Designing a minibinder for a Megamonas funiformis ATPase

A surface built largely from β-strands poses two chemical problems: its nonpolar side chains need a partner of matching shape, and any polar groups that become buried need hydrogen bonds to replace those made with water. Here the surface belonged to a T2SS/T4P/T4SS family ATPase from Megamonas funiformis, and the partner was a helical minibinder of 63 residues. All structures were modeled, so every binding effect is a prediction rather than a measurement.

The target sequence, possibly a single domain: LTIIIRYFSSKSTICCDRAFINKKSLIHQREYHVDFENFSEAIKMAMRQDPDVIMVGEIRDTETMKACLNAAETGHLVLGTLHASSVIEAIIRMESFFNQEQIEAISMQIASSLNSIIIQKLIPTIDENLVCCMDILLATTAVKNLISKNQLSQLISQMQLNRQNGMQFIQDDIEKLVKAKLIDEKIAKKYIG

The starting binder: MKLSNAELALIMYFGMIVYLDENGLKYTKEDIEELLDIAKDYAKTGNMEEYHKKQNEFLKKFQ

Computed backbone of the complex, before any changes:
Amino acid sequence: LTIIIRYFSSKSTICCDRAFINKKSLIHQREYHVDFENFSEAIKMAMRQDPDVIMVGEIRDTETMKACLNAAETGHLVLGTLHASSVIEAIIRMESFFNQEQIEAISMQIASSLNSIIIQKLIPTIDENLVCCMDILLATTAVKNLISKNQLSQLISQMQLNRQNGMQFIQDDIEKLVKAKLIDEKIAKKYIG
Amino acid sequence: MKLSNAELALIMYFGMIVYLDENGLKYTKEDIEELLDIAKDYAKTGNMEEYHKKQNEFLKKFQ
């Protein structure tokens, strides 16, 4: 399960084969309020098509969150979006769909299913183009252990310790681009804070 | 542990679709296929500069 955090979410559910690199990938897109009325049922229907990748544009209820977790556990790569501002808030948001008595079990299920959490921002360049900058939390054994125990405050330390192992802060991307004079420093401050 | 080029390509592909939806930009199935081709090129090369170039050429149709 990979969570992409944006300010808004997509109304689409998109399925494709993970073998898209060979240029024979099939894409099936369904749109909320056009092709389906319920995200959880759309995910269950998509799973019957034996896809490699399921992209869920909107996780805003318990049924959808359950469907994403179940799909991830059955071997699908699931990408979902949440309204959150940080990797910690994203996990809290995922847990918030469930009752207090479910939290211990859900924390363990999230820990077992999670691949990564991405905060992605498209930042304007001096040349009026867009570049992608990201926070990346990877679900290492240490991260999974912290999530399963709800010790979320320690996740930032894991990102700091693993900068050489594929985790990063969006500030790292932005600082490189400012140093290369591709992004104006004044504009960059809007996306760091 | 590290995200593969293929994983990053999928993340950026989905992120672009979310961006189009966020900004109310109307896109076709052909646009989705073009974005997928851009993502496939990144998955093969890992070239972020070329990805941004192709992404920004793609976005010009919505200006």
């Amino acid at each position: 399960l990979t969570i992409i955090i944006r300010y808004f979410s997509s109304k689409s559910t998109i399925c494709c084969d993970r073998a898209f690199i060979n240029k024979k990938s099939l894409i099936h897109q369904r749109e909320y309020h056009v092709d389906f009325e319920n995200f959880s049922e759309a995910i269950k229907m998509a799973m019957r098509q034996d896809p490699d990748v399921i992209m869920v544009g909107e996780i805003r209820d318990t049924e959808t969150m359950k469907a994403c977790l179940n799909a991830a556990e059955t071997g699908h790569l699931v990408l979902g979006t949440l309204h959150a501002s940080s990797v910690i808030e994203a996990i809290i948001r995922m847990e918030s769909f469930f009752n207090q008595e479910q939290i211990e079990a859900i924390s363990m299920q999230i820990a077992s299913s999670l691949n990564s959490i991405i905060i992605q921002k498209l930042i304007p360049t001096i040349d009026e183009n867009l570049v992608c900058c990201m926070d990346i939390l990877l679900a290492t054994t240490a991260v999974k252990n912290l999530i399963s125990k709800n010790q979320l405050s320690q996740l930032i330390s894991q990102m700091q310790l693993n900068r050489q192992n594929g985790m990063q802060f969006i500030q790292d991307d932005i600082e490189k681009l400012v140093k290369a004079k591709l992004i104006d420093e004044k504009i960059a401050k809007k996306y760091i804070g | 542990m590290k995200l593969s080029n293929a994983e990053l390509a999928l993340i950026m592909y989905f992120g672009m679709i979310v961006y189009l939806d966020e900004n109310g930009l109307k896109y076709t199935k052909e646009d989705i296929e073009e974005l997928l081709d851009i993502a496939k090129d990144y998955a093969k090369t890992g070239n972020m500069e070329e990805y941004h170039k192709k992404q920004n050429e793609f976005l010009k149709k919505f200006q």

Each trial mutated the best binder so far, called the parent sequence. Mutations came in groups, so explanations involving any single one are inferences.

Trial 1 made F14→V and E22→Y in helix 1. Binder F14 lay against a broad target patch including M55, L79 and T81, while E22 formed a salt bridge with target R6. The predicted outcome was a loss of binding. Valine reached only target M55, and tyrosine traded the bridge for contact with target Y7. Valine was plausibly too short for the patch.

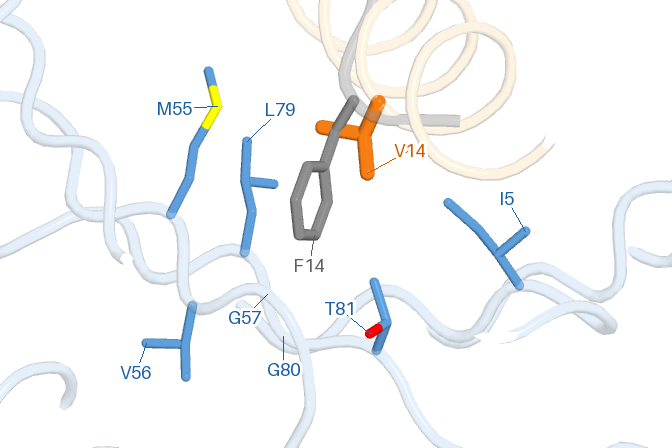
Binder F14→V near target M55, L79 and T81, with the old side chain gray, the new one orange and target residues blue. Only one of the repeated predictions is pictured each time, with dashes for its possible hydrogen bonds; the text counts only contacts that most of the models share.

Trial 2 combined Y27→Q in a loop with L59→D in helix 3. The tyrosine had hydrogen-bonded to target Q29, and the leucine had grazed target L130. This binder was predicted to grip far less firmly than the parent sequence. The Q29 bond disappeared, as did helix 3's hydrogen bonds to the target backbone, suggesting that aspartate, charged and poor at forming helices, unsettled that helix.

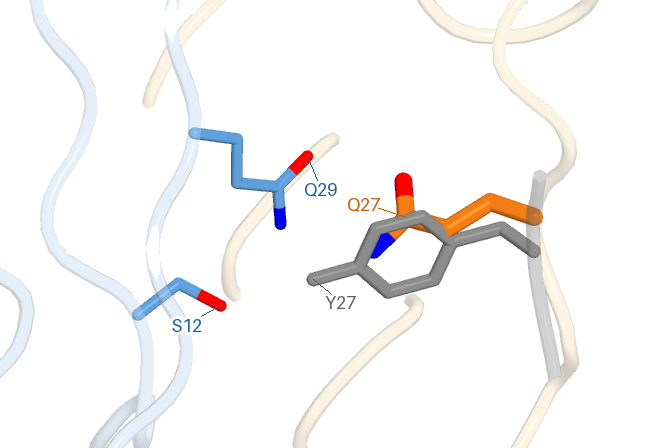
Binder Y27→Q beside target S12 and Q29.

Trial 3 made L10→I, F14→L and V18→I in helix 1, where the old residues touched target F20, the M55 patch and R6, respectively. Predicted affinity decreased. Both isoleucines found new contacts, but leucine kept only target I4 and T81, and hydrogen bonds to target S10 and Q29 vanished elsewhere. Shape apparently mattered even among nonpolar residues.

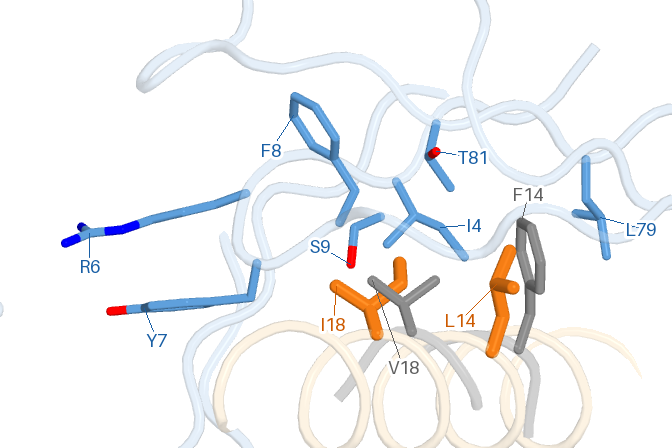
Binder F14→L and V18→I near target I4, R6, F8 and T81.

Trial 4 introduced F14→M, E22→D and, in helix 3, Q55→M. The old residues engaged the target's M55 patch, R6 and L130 backbone, respectively. Against the parent sequence, the variant likely won on predicted binding, and all three mutations were carried forward. Binder M14 covered target M55, L79 and T81, binder M55 rested on target L130, and D22 lacked the salt bridge. Flexible nonpolar packing may have outweighed the lost polar bonds.

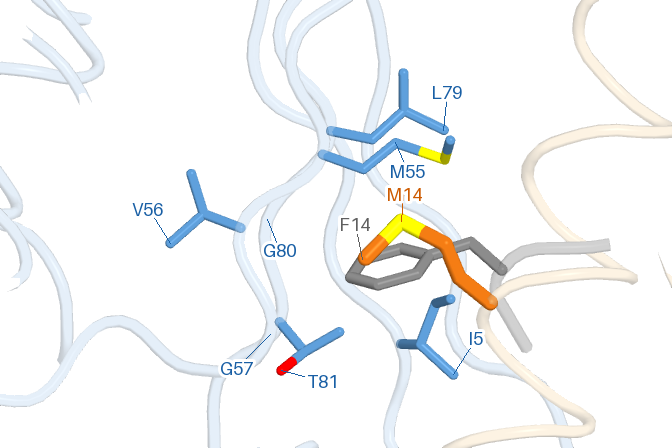
Binder F14→M against target M55, L79 and T81.

Trial 5 paired Y19→I in helix 1 with N56→I in helix 3. The tyrosine had lain against target L122 and L130, and the asparagine had hydrogen-bonded to the L130 backbone. The computed verdict was much worse binding. The binder shifted, placing its I19 by target Q120 and L122 and its I56 by target T125, V131 and L182. Isoleucine's side chain cannot hydrogen-bond, so an anchor may have been lost.

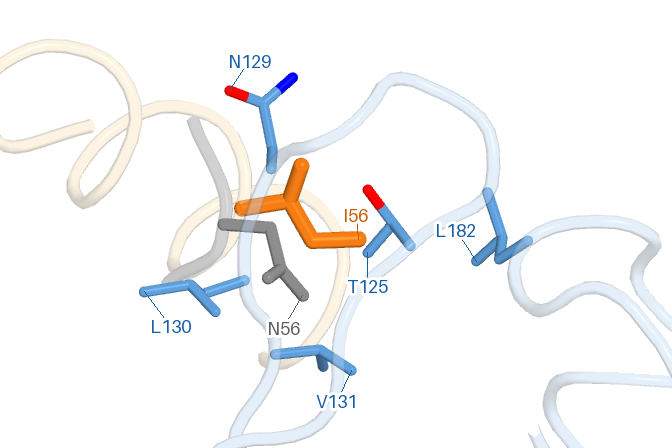
Binder N56→I near target T125, N129, L130 and V131, with the old binder overlaid on the new pose.

Trial 6 made I11→A in helix 1 and L36→M in helix 2. The isoleucine had contacted target I3, I5 and I118, and the leucine target F20 and I27. Modeled binding moved upward, and both mutations entered the parent sequence. The alanine's backbone hydrogen-bonded to target Q120, while methionine kept the F20 contact. A smaller residue may have let helix 1 seat better, although neither mutation was tested alone.

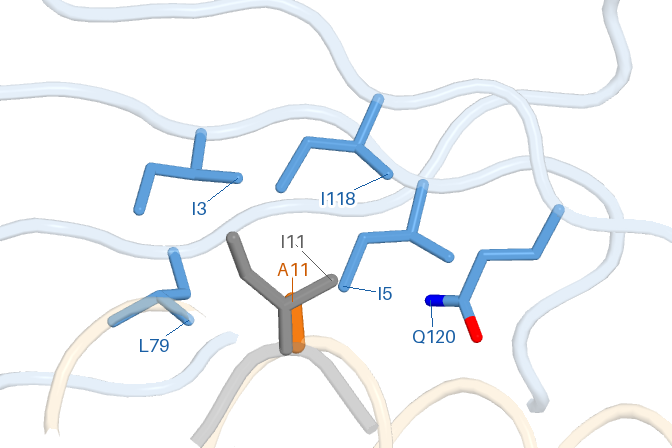
Binder I11→A near target I3, I5, I118 and Q120.

Trial 7 tested A9→G in helix 1 and H52→N in helix 3. The alanine had no consistent partner, while the histidine touched target V131 and hydrogen-bonded to the target's C132 backbone. The outcome was no real change in predicted binding, so the parent sequence stayed. Asparagine reproduced both interactions, which probably explained the tie.

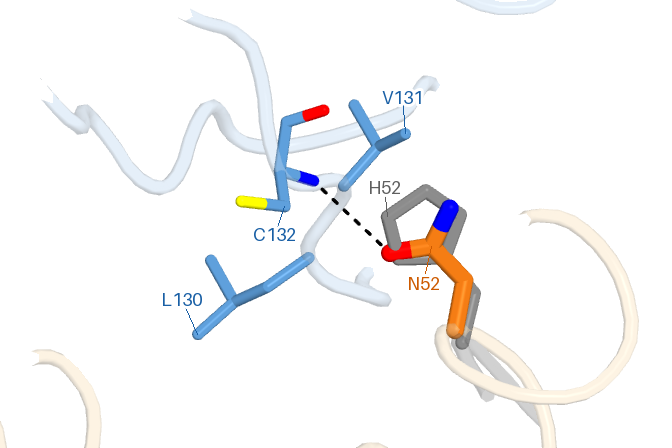
Binder H52→N beside target L130, V131 and C132.

Trial 8 repeated H52→N alongside I32→L in helix 2 and N47→S in a loop. Binder I32 had only brushed target Q29, and N47 made no lasting contact. The resulting binder was expected to grip about as firmly and was not kept. Asparagine again stood in for histidine, and the other two positions remained peripheral.

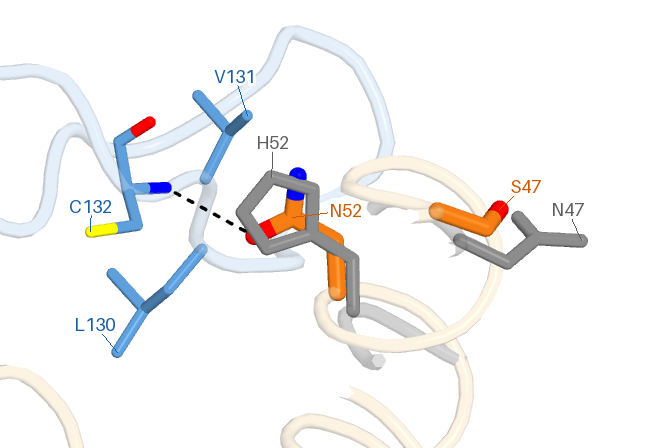
Binder H52→N and N47→S, shown with target L130, V131 and C132.

Trial 9 joined I17→W, at a helix 1 position then without a stable partner, to N56→S, at the hydrogen bond to target L130. Computed affinity decreased. Tryptophan found no partner either. Serine touched target N129 but lost the backbone bond, perhaps being too short, and binder M55 came away from target L122 and L130.

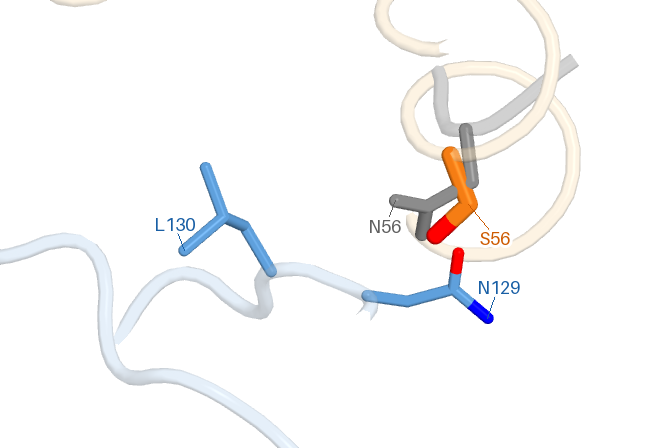
Binder N56→S beside target N129 and L130.

Trial 10 made L8→I in helix 1, K26→E in a loop and K53→R in helix 3. Only the leucine had a regular partner, target M134. The variant likely tied on modeled binding and was set aside. Isoleucine merely skimmed M134 and the charged residues stayed uninvolved, suggesting some tolerance at these positions.

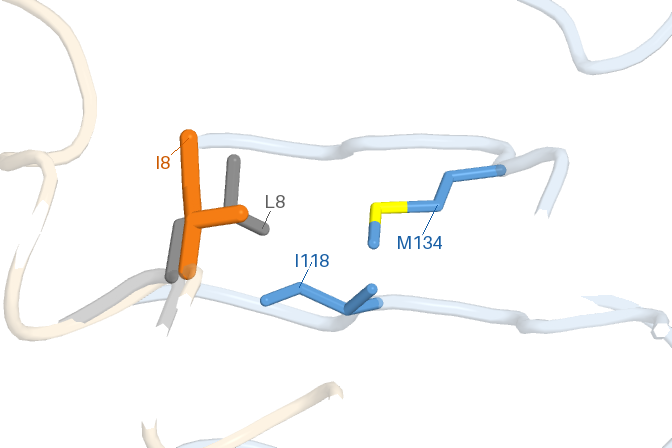
Binder L8→I near target I118 and M134.

Trial 11 placed A11→I, M14→L and G15→P in helix 1. The alanine and glycine had sat by target Q120, and the methionine on target M55 and L79. The predicted verdict was sharply worse binding. Isoleucine retained the backbone bond to Q120, but leucine lost L79, and the binder shifted and gave up its bond to target C132. Proline, which lacks a backbone NH, may have distorted the helix.

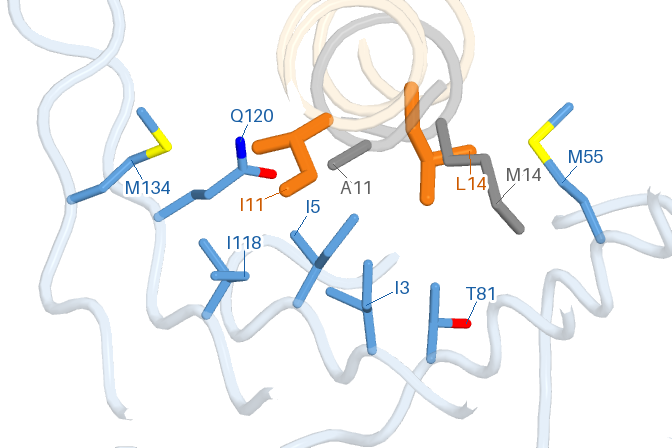
Binder M14→L and A11→I near target M55, T81, I118 and Q120.

Trial 12 made M12→T and D22→M in helix 1. The old methionine had rested on target M134, while the aspartate lightly touched target Y7 and H83. Modeled binding moved steeply downward. Threonine scarcely reached M134, and new contacts between binder M22 and target R6 and Y7 evidently did not compensate. Position 12 may have needed a long nonpolar side chain.

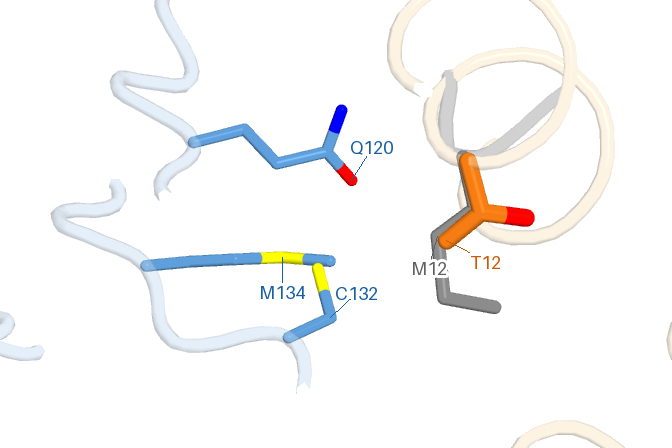
Binder M12→T near target Q120, C132 and M134.

Trial 13 combined M14→S, Y19→L and, in helix 2, K40→Q. The old residues had covered target M55 and L79, L122 and L130, and F20 and K23, respectively. The outcome was a large predicted loss of binding. Serine hardly met its patch, leucine lost L130, glutamine disengaged and the binder moved. Weakening several contact regions together was the likely cause.

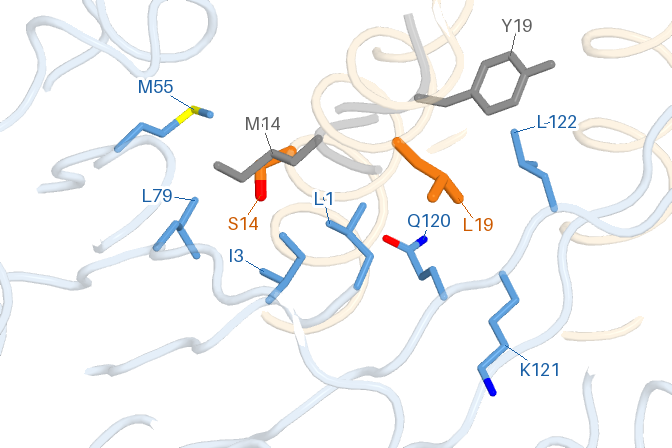
Binder Y19→L and M14→S near target M55, L79, Q120 and L122.

Trial 14 made A6→F in helix 1 and M55→N in helix 3. The alanine had touched target I21, and the methionine target L122 and L130. This binder was predicted to hold about as firmly as the parent sequence, which was retained. Phenylalanine spread across target R18, F20, V53 and L77 while asparagine lost contact, so a gain may have offset a loss.

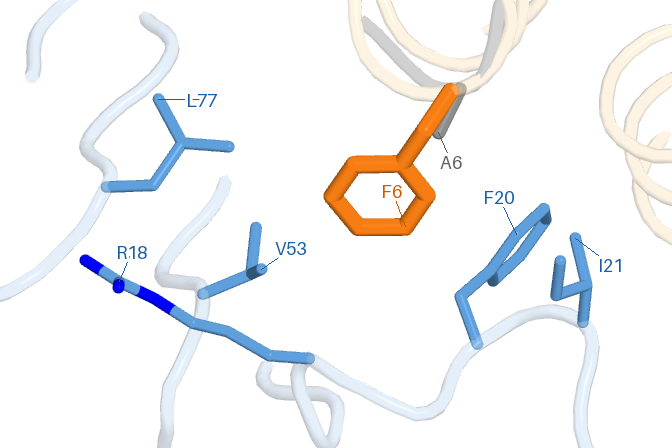
Binder A6→F among target R18, F20, I21, V53 and L77.

Trial 15 introduced L10→M, D22→E and K40→R. The leucine had nestled among target F20, I21, M55 and L79, the aspartate lay near target H83, and the lysine against target F20 and K23. Predicted affinity was maintained, and the parent sequence stood. Methionine filled much the same patch, glutamate hydrogen-bonded to H83 and arginine kept F20, consistent with largely conserved chemistry.

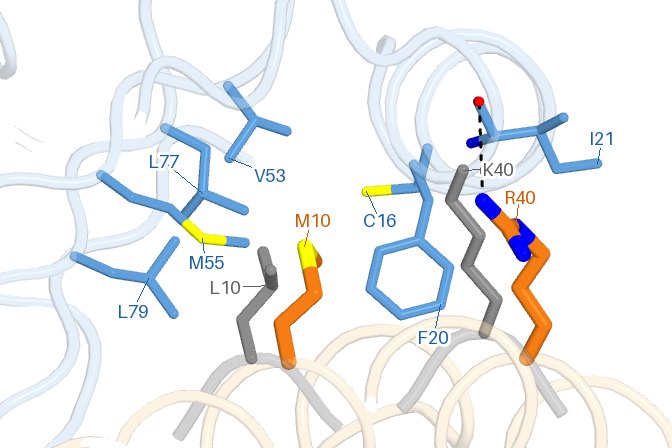
Binder L10→M and K40→R near target F20, I21, M55 and L79.

Trial 16 repeated L10→M with L3→F in the N-terminal loop and D21→N in helix 1. Binder L3 had fitted against target I118, I136 and L138, while D21 grazed target S9. The variant likely lost on predicted binding, by a wide margin. Phenylalanine exchanged target I136 for S116. Because methionine made the same contacts as in trial 15, suspicion fell mainly on L3→F, though the contacts did not explain so large a drop.

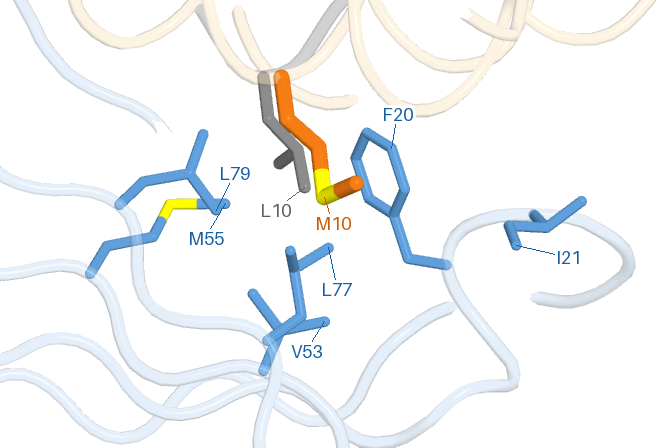
Binder L10→M among target F20, V53, M55 and L79.

Trial 17 made L10→R, at the target's F20 patch, and N56→R, at the hydrogen bond to target L130. The computed verdict was far weaker binding. The arginines formed salt bridges with target D17 and D127, but the backbone bond vanished and binder M55 lost its packing. Those losses, with the cost of placing charge among nonpolar residues, probably outweighed the bridges.

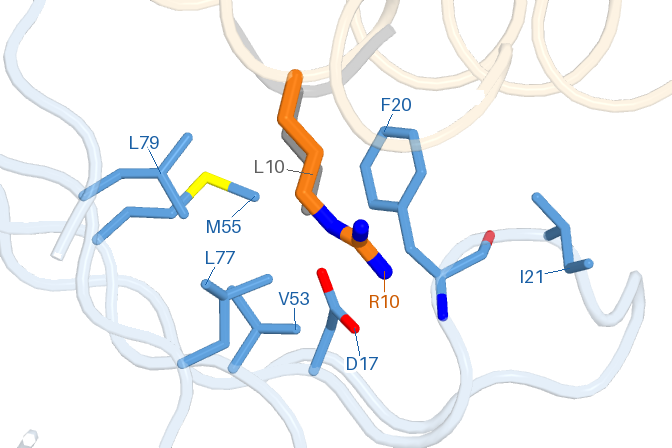
Binder L10→R near target D17, F20, M55 and L79.

The best design overall came from trial 6. It carried I11→A, F14→M, E22→D, L36→M and Q55→M, had a confidently modeled interface and was predicted to bind better than the start.

Its sequence: MKLSNAELALAMYMGMIVYLDDNGLKYTKEDIEELMDIAKDYAKTGNMEEYHKKMNEFLKKFQ

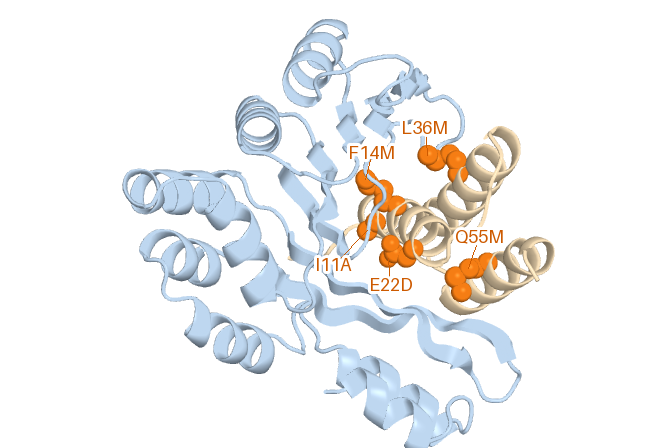
The final complex, with the target pale blue, the binder pale orange and side chains that differ from the start as orange spheres.

The predictions favored a well-fitted nonpolar face on the binder: L3 against target I118, I136 and L138, leucine or methionine at position 10 by target F20, M12 on target M134, M14 on target M55 and L79, and Y19 across target L122 and L130. A small alanine at binder position 11 was favored together with methionine at 36. On helix 3, they favored side chains that hydrogen-bond to the target backbone, with histidine or asparagine at 52 and asparagine at 56.

With the caution that mutations were always grouped, the predictions argued against short side chains at binder positions 12 and 14, an aromatic ring at 3, charge at 10 or 59, proline within helix 1, and giving up the backbone hydrogen bond at 56, even in exchange for a salt bridge.